Interviewer: The target is a DUF4251 domain-containing protein from Weeksellaceae.

Target sequence: MNYFKHLFSLLFIFVAFNLFGQDFHTANIKVDYEQETGTLNISARTFTPHLEKAVGSDVGNKSGFENKLKAYVNDNVDVKINGKSLGTSYYGYQVNDKSTRIFFKYENISDINSIEVKASLLTDIFTDQQNIVTFDIKNKKNTIVLTNKNTVAKMSL

Starting minibinder: GLTMKEIKEKVIKALKDNFDKMNDEQKKGAERIIKFLEESKEGDSLDLFLFKAESYIALQLAAIQNGPSLSELVDFLDEVHDNF

The two are predicted to dock like this:
């Protein structure tokens, strides 16, 4: 039996499993400013099994999960507006079958001339993680892909 | 709400209806998205389908400097997901 045939078979199985299993290493991050209320909303939609791995808790362990989630996002999410760092401002989370959405809310934002969003979620467990940040602020939209080599998305207005 | 089939049909129709407004790079992105949607597996739950579709379209949007119809599709998928 050819040794290389076994190696190629294992590689094919691994790739196929990654294509159809939990191998889609992305998070979808939306940054939305409600100018009328001065509220900046950020949501991060993640694949739940990946988030559980990074947080170190199952979503079924509700309050235990949320406590660890808060600590995790505090290390991995930060917002700077008009040159001032505002921190993480965790607001909550929601589990929808296979995905989990994490919410951040910043109030009393009278105007935005520049914004920087740090989002290093899941880059600690996947070297190929892509955190896709979409800004929607004052009718200006922009989409930026963050990686473990560049974890900060910036937009000037 | 909308079924997976209805969502695919709406997205594919929106892309095709806007081909005339797209440059060559945007058309290539739209064609990749259509192929992705037509080839998506029946085994995925609606939630997993929406997660993958939003990610894939947003990656194309970032790669091709954003066409208006791609950004609207990301918003559409996110809105459908919010009402789950």

Designer: All the structures and binding outcomes here come from computer prediction, not measurement.

Interviewer: Would one expect the binder mutant Asp47→Asn to bind less well than the starting design?

Designer: Yes, weaker binding is predicted. Asp47, in helix 3, hydrogen-bonds to the target's Ser99 and to the backbone of Lys98 and Ser99. Asparagine removes a possible repulsion with the target's Asp97, yet the mutant finds no reliable pose. Those hydrogen bonds may need a charged acceptor.

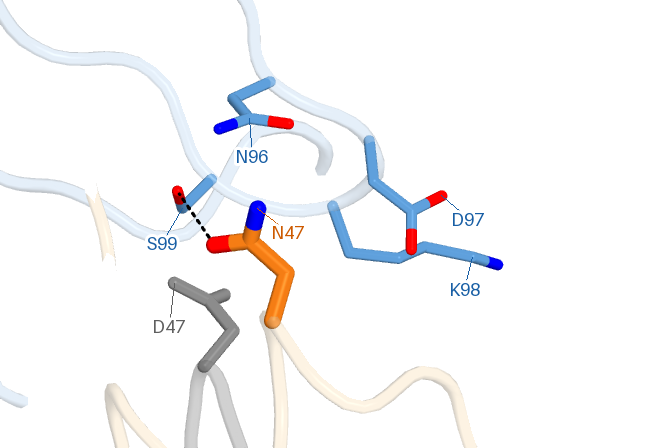
Asp47→Asn near target residues Asn96 to Ser99, with the old side chain gray, the new one orange and the target blue. Throughout, dashed lines are the polar contacts of just the one model drawn; only those that persist from model to model count as bonds in the text.

Interviewer: Does Asp75→Glu do anything to binding?

Designer: Not really, it's predicted to be neutral, so the starting design stays. Asp75, in helix 4, forms salt bridges with the target's Lys30 and Lys141. The longer glutamate keeps Lys141, loses Lys30 and approaches the negative Asp136, at no evident cost here.

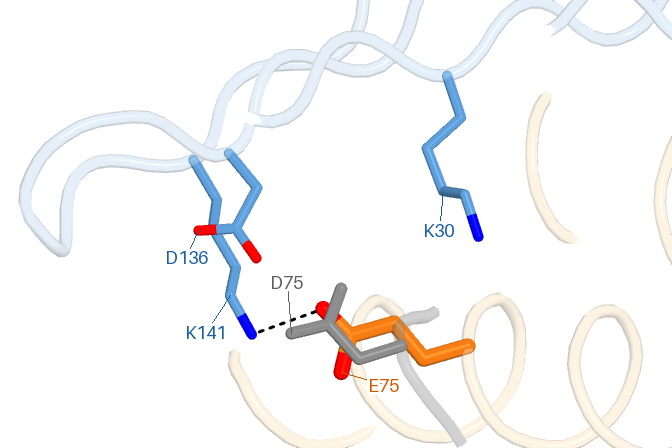
Asp75→Glu with the target's Lys30, Asp136 and Lys141.

Interviewer: Would Glu54→Pro be a step backward?

Designer: Yes, predicted binding worsens. Glu54 rests against the target's Asn28, and with proline the placement becomes uncertain. Proline lacks the backbone hydrogen a helix needs, so it probably distorts helix 3.

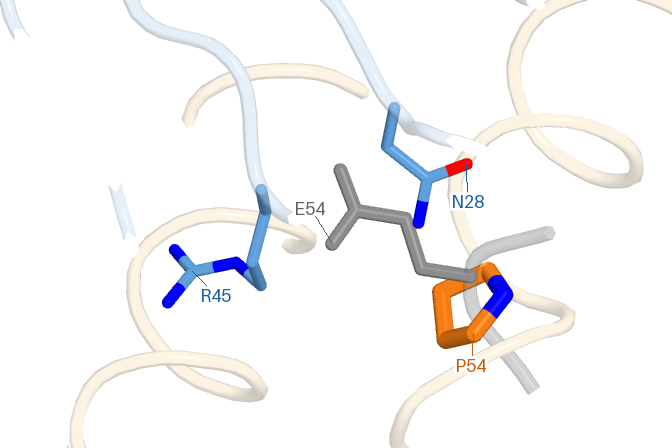
Glu54→Pro laid onto the earlier pose, near the target's Asn28 and Arg45.

Interviewer: True or false: Asp47→Tyr and the running best are predicted to bind about equally?

Designer: False; the mutant is predicted to bind far worse, with no dependable pose. A bulky, neutral ring probably cannot reproduce aspartate's hydrogen bonds at the target's Lys98 and Ser99. As with asparagine, the charge is gone too.

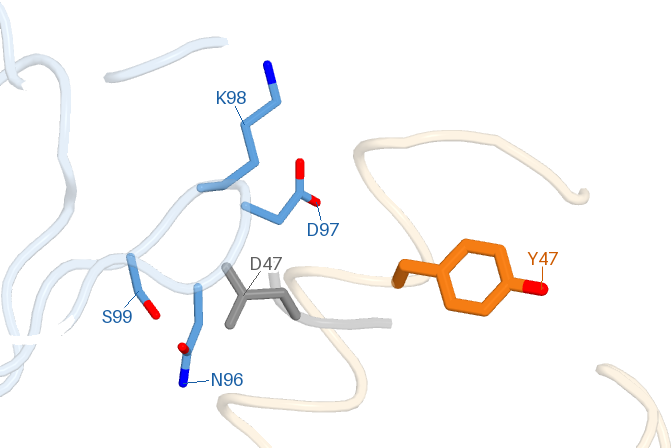
Asp47→Tyr laid onto the earlier pose, beside target residues Asn96 to Ser99.

Interviewer: In the model, does Phe84→Val tighten or loosen the complex?

Designer: It tightens the modelled complex, and this mutant becomes the running best. Both side chains only graze the target's Asn96 from the binder's C-terminal end, so the contacts don't explain the gain.

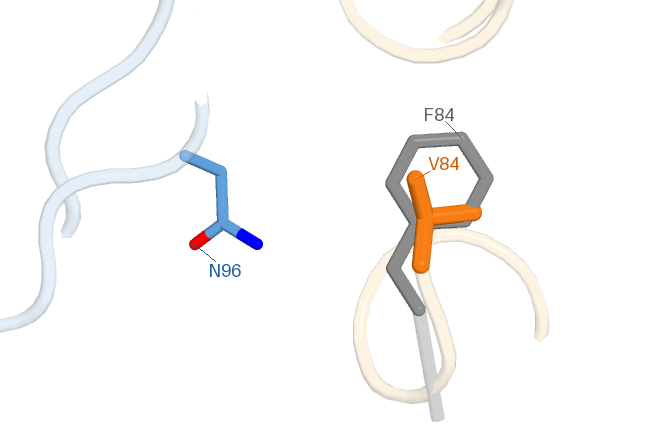
Phe84→Val near the target's Asn96.

Interviewer: Does Lys52→Glu improve predicted binding?

Designer: No, predicted binding is worse. Lys52, in helix 3, lies against the target's Phe24 and hydrogen-bonds to the backbone of Gly21. Glutamate keeps the Phe24 contact but cannot donate that bond, which may matter in this design. The pose also shifts.

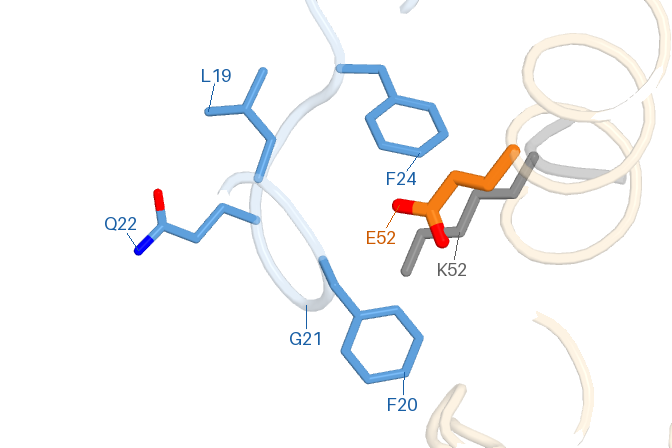
Lys52→Glu with target residues including Gly21 and Phe24.

Interviewer: Is the Leu48→Lys mutant predicted to bind less well than the running best?

Designer: Yes, weaker binding is predicted. Leu48, in helix 3, packs against the target's Phe47 and Lys98. Lysine keeps Phe47 and gains a salt bridge with Asp23, but leaves Lys98, while the binder's Phe51 loses the target's Phe24. The lost packing may outweigh the new charge pair.

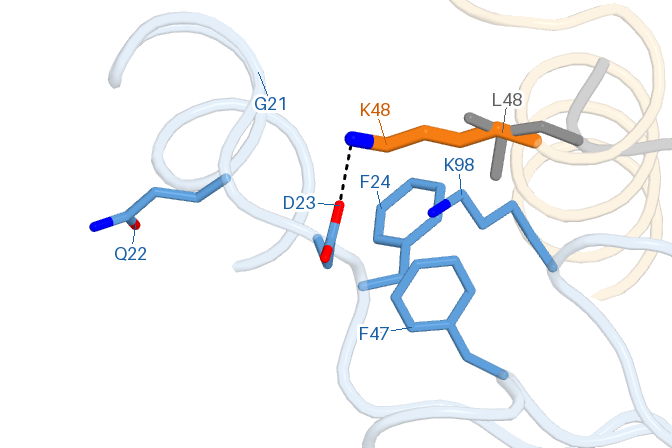
Leu48→Lys with target residues including Asp23, Phe47 and Lys98.

Interviewer: Does Ser55→Asp have any effect?

Designer: Yes, it greatly weakens predicted binding, leaving no trustworthy pose. Ser55, in helix 3, hydrogen-bonds to Thr26 and Asn28 on a target strand. That close fit probably suits a small hydroxyl, whereas a larger, charged group would be costly to bury.

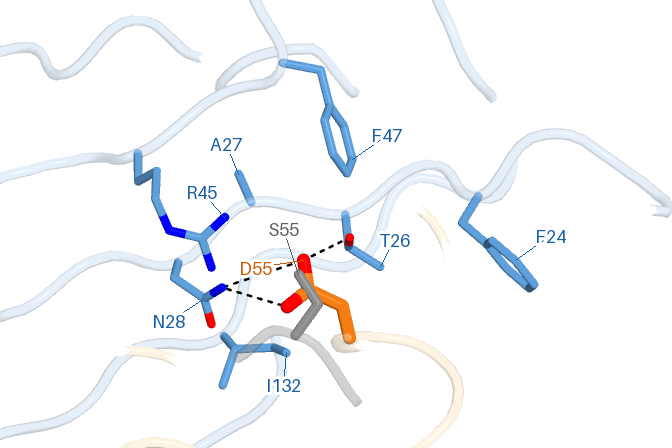
Ser55→Asp among target residues including Phe24, Thr26 and Asn28.

Interviewer: Would Ser45→Arg set the binder back?

Designer: Yes, a long way, according to the prediction. Ser45, in the loop before helix 3, hydrogen-bonds to the target's Asp97. Arginine might seem a natural partner for that acid, but no convincing pose emerges. It may be too long, or repelled by the target's Lys98.

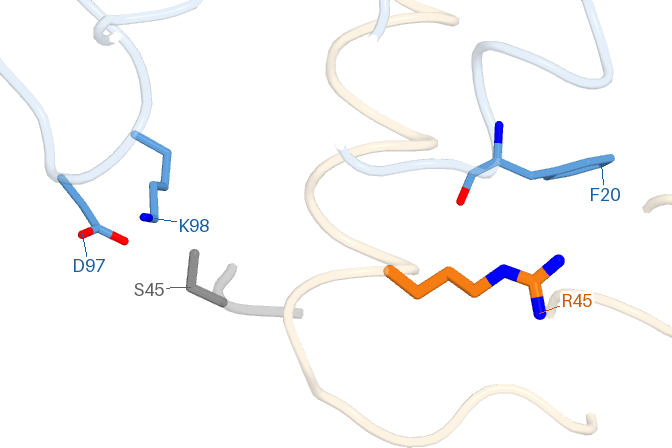
Ser45→Arg laid onto the earlier pose, near the target's Phe20, Asp97 and Lys98.

Interviewer: True or false: Glu31→Lys/Asp78→Ser/Val84→Phe is predicted to bind about as well as the running best?

Designer: False; it is predicted to bind worse. Asp78, in helix 4, forms salt bridges with the target's Lys30, Arg45 and Arg101, whereas serine offers just a hydrogen bond to Lys30, and the pose shifts. Position 31 has no stable target contact, and position 84 still only brushes the target's Asn96. The lost charge is a plausible cause, but restoring Phe84 also undoes an earlier gain.

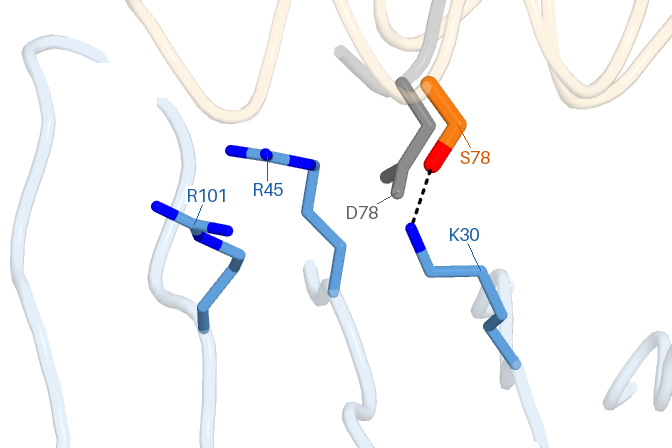
Asp78→Ser with the target's Lys30, Arg45 and Arg101.

Interviewer: With Val84 in place, does Asp75→Glu tighten or loosen the modelled complex?

Designer: It loosens it in the model. Glutamate again loses the target's Lys30 and nears Asp136, and this time the binder's Phe51 also loses the target's Phe24. Having been neutral earlier, this mutation seems to carry a cost that depends on the surrounding design.

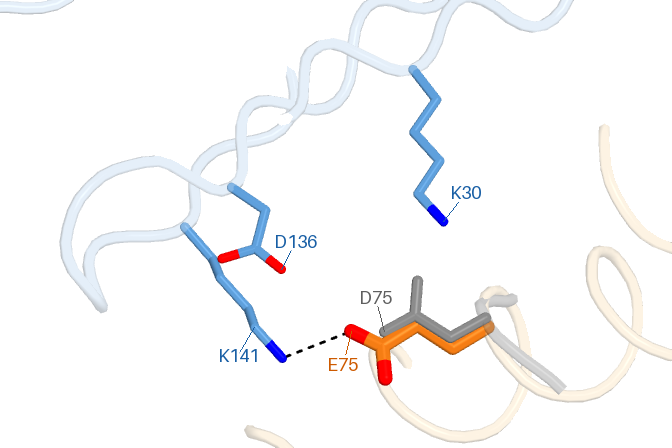
Asp75→Glu beside the target's Lys30, Asp136 and Lys141.

Interviewer: Does Leu48→Glu improve predicted binding?

Designer: Yes, in the prediction, and it joins Val84 in the running best. Glutamate preserves the packing against the target's Phe47 and Lys98. Elsewhere, the binder's Phe36 and Ser40 gain contact with the target's Phe24 and Phe20, respectively, though some other packing is lost. No salt bridge with Lys98 appears, so the benefit may come from that rearrangement.

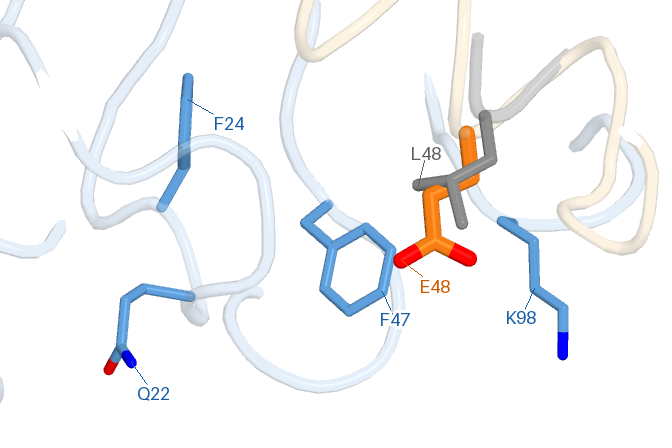
Leu48→Glu with the target's Gln22, Phe24, Phe47 and Lys98.

Interviewer: Would one expect Ser71→Lys to bind less well than the running best?

Designer: Yes, much weaker binding is predicted. Ser71, in helix 4, hardly reaches the target's Lys141. Lysine packs against it and forms a salt bridge with Asp136, but the binder's Ser40 and Phe49 lose the target's Phe20, and Ser45 loses Lys98. The longer side chain may disturb how the whole binder sits.

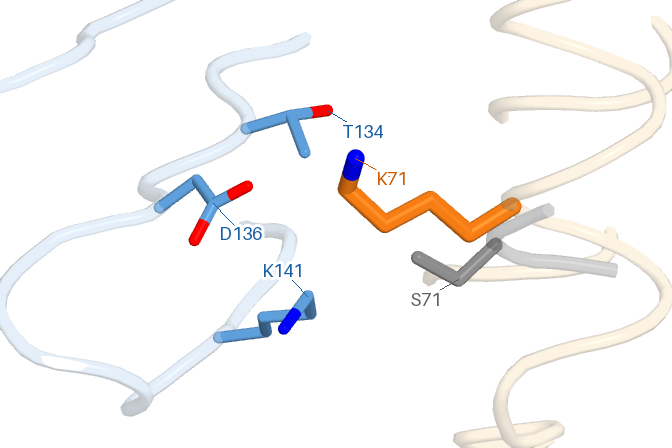
Ser71→Lys with the target's Thr134, Asp136 and Lys141.

Interviewer: Alongside Glu48, does Lys52→Glu change binding?

Designer: Yes, it weakens predicted binding. Here Lys52 packs against the target's Phe20 and Phe24 and hydrogen-bonds to the backbone of Gln22. Glutamate retains only Phe24. As before, this design appears to benefit from lysine's reach to the target backbone.

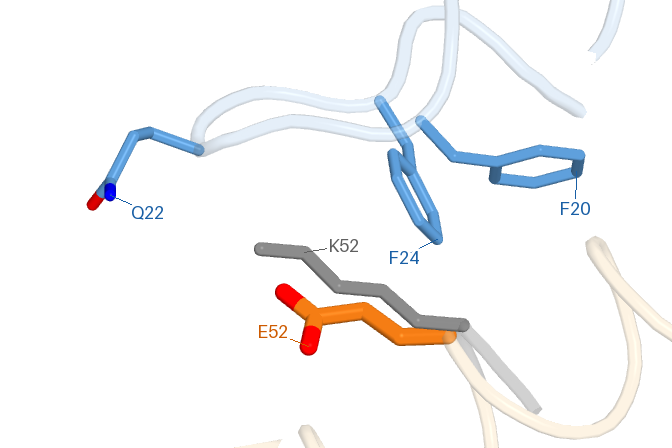
Lys52→Glu with the target's Phe20, Gln22 and Phe24.

Interviewer: Would Val84→Phe on its own be a step backward?

Designer: Yes, predicted binding worsens, so Val84 stays. Phenylalanine makes fuller contact with the target's Asn96 than valine does, so the contacts offer no explanation, but the result agrees with the earlier preference for valine.

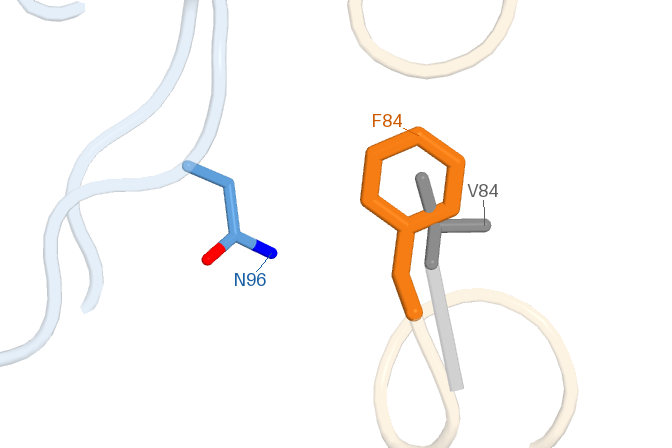
Val84→Phe beside the target's Asn96.

Interviewer: True or false: Lys28→Glu and the running best are predicted to bind about equally?

Designer: False; predicted binding is worse. Neither side chain at this helix 2 position has a lasting target contact. Still, the binder's Phe51 loses a backbone hydrogen bond to the target's Asn28, and packing at the target's Phe20 and Lys98 is reduced. The effect is presumably indirect.

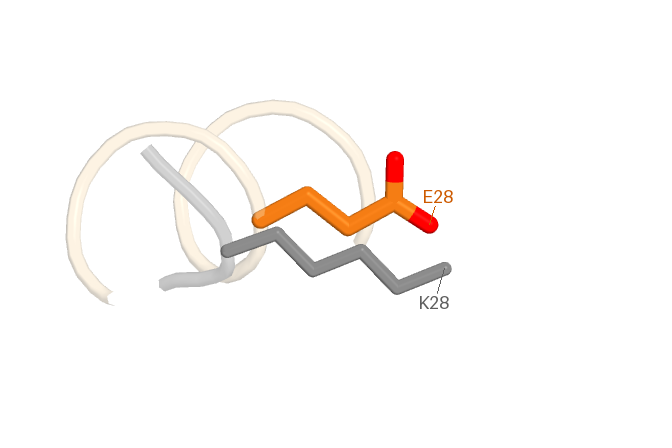
Lys28→Glu, with no target residue close enough to be drawn.

Interviewer: In the model, does Glu48→Lys/Lys52→Glu/Gly67→Asp tighten or loosen the complex?

Designer: It tightens the modelled complex greatly and becomes the running best. Lys48 still packs against the target's Phe47 and Lys98. Glu52 gives up the target's Phe20 and Gln22 and only skims Phe24, while loop position 67 has no steady target contact before or after. The pose shifts: the binder's Phe36 and Ser40 leave the target's Phe20, but Asp47 and Glu54 gain salt bridges with the target's Arg45, and Glu54 hydrogen-bonds to Asn28.

Lys48 and Glu52 each did worse separately in earlier designs. About a helical turn apart, they might stabilize each other, but Asp67 is never tested alone, so no single mutation can take the credit.

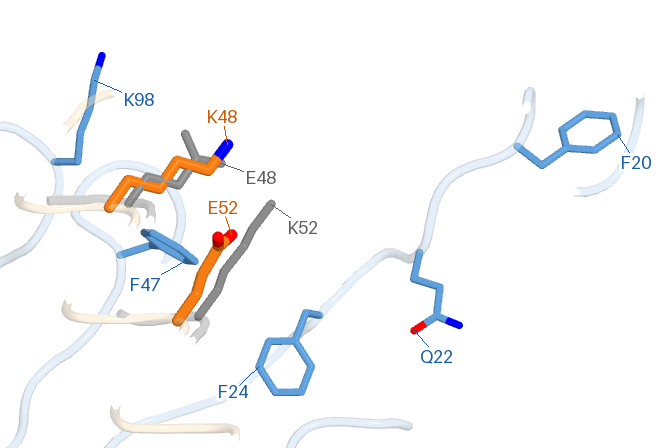
Glu48→Lys and Lys52→Glu with the target's Phe20, Gln22, Phe24, Phe47 and Lys98.

Interviewer: Which design is best overall?

Designer: That one, carrying Leu48→Lys/Lys52→Glu/Gly67→Asp/Phe84→Val relative to the start. It is predicted to bind far better than the starting design, with a confidently modelled interface.

Final sequence: GLTMKEIKEKVIKALKDNFDKMNDEQKKGAERIIKFLEESKEGDSLDKFLFEAESYIALQLAAIQNDPSLSELVDFLDEVHDNV

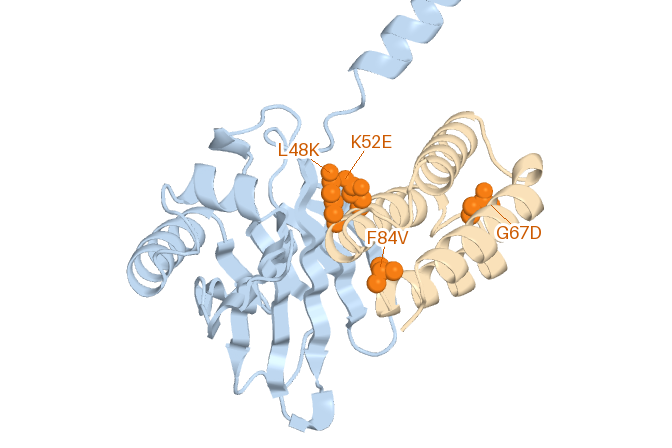
The final complex, with the target pale blue, the binder pale orange and side chains that differ from the start as orange spheres.

Interviewer: What does this target want from a binder?

Designer: The predictions favor helix 3 lying against the target's strands. They favor small hydroxyls at binder positions 45 and 55, for the target's Asp97 and Thr26/Asn28, and aspartate at 47, for Ser99, the nearby backbone and Arg45. In the best design, Glu54 pairs with the target's Lys30 and Arg45, and the helix 4 acids Asp78 and Asp82 meet Lys141.

Hydrophobic packing completes the interface, though these positions go untested: the binder's Phe51 on the target's Phe47, Tyr56 and Leu59 on Phe24, and Ala58 and Leu59 on Ile132. Position 48 packs against the target's Phe47 and Lys98 with several long side chains, and its charge is best judged together with position 52. Valine is favored over phenylalanine at 84.

The predictions argue against proline at 54, losing the acid at 47, lengthening Asp75, and larger charged residues at 45, 55 or 71, even where a salt bridge looks within reach.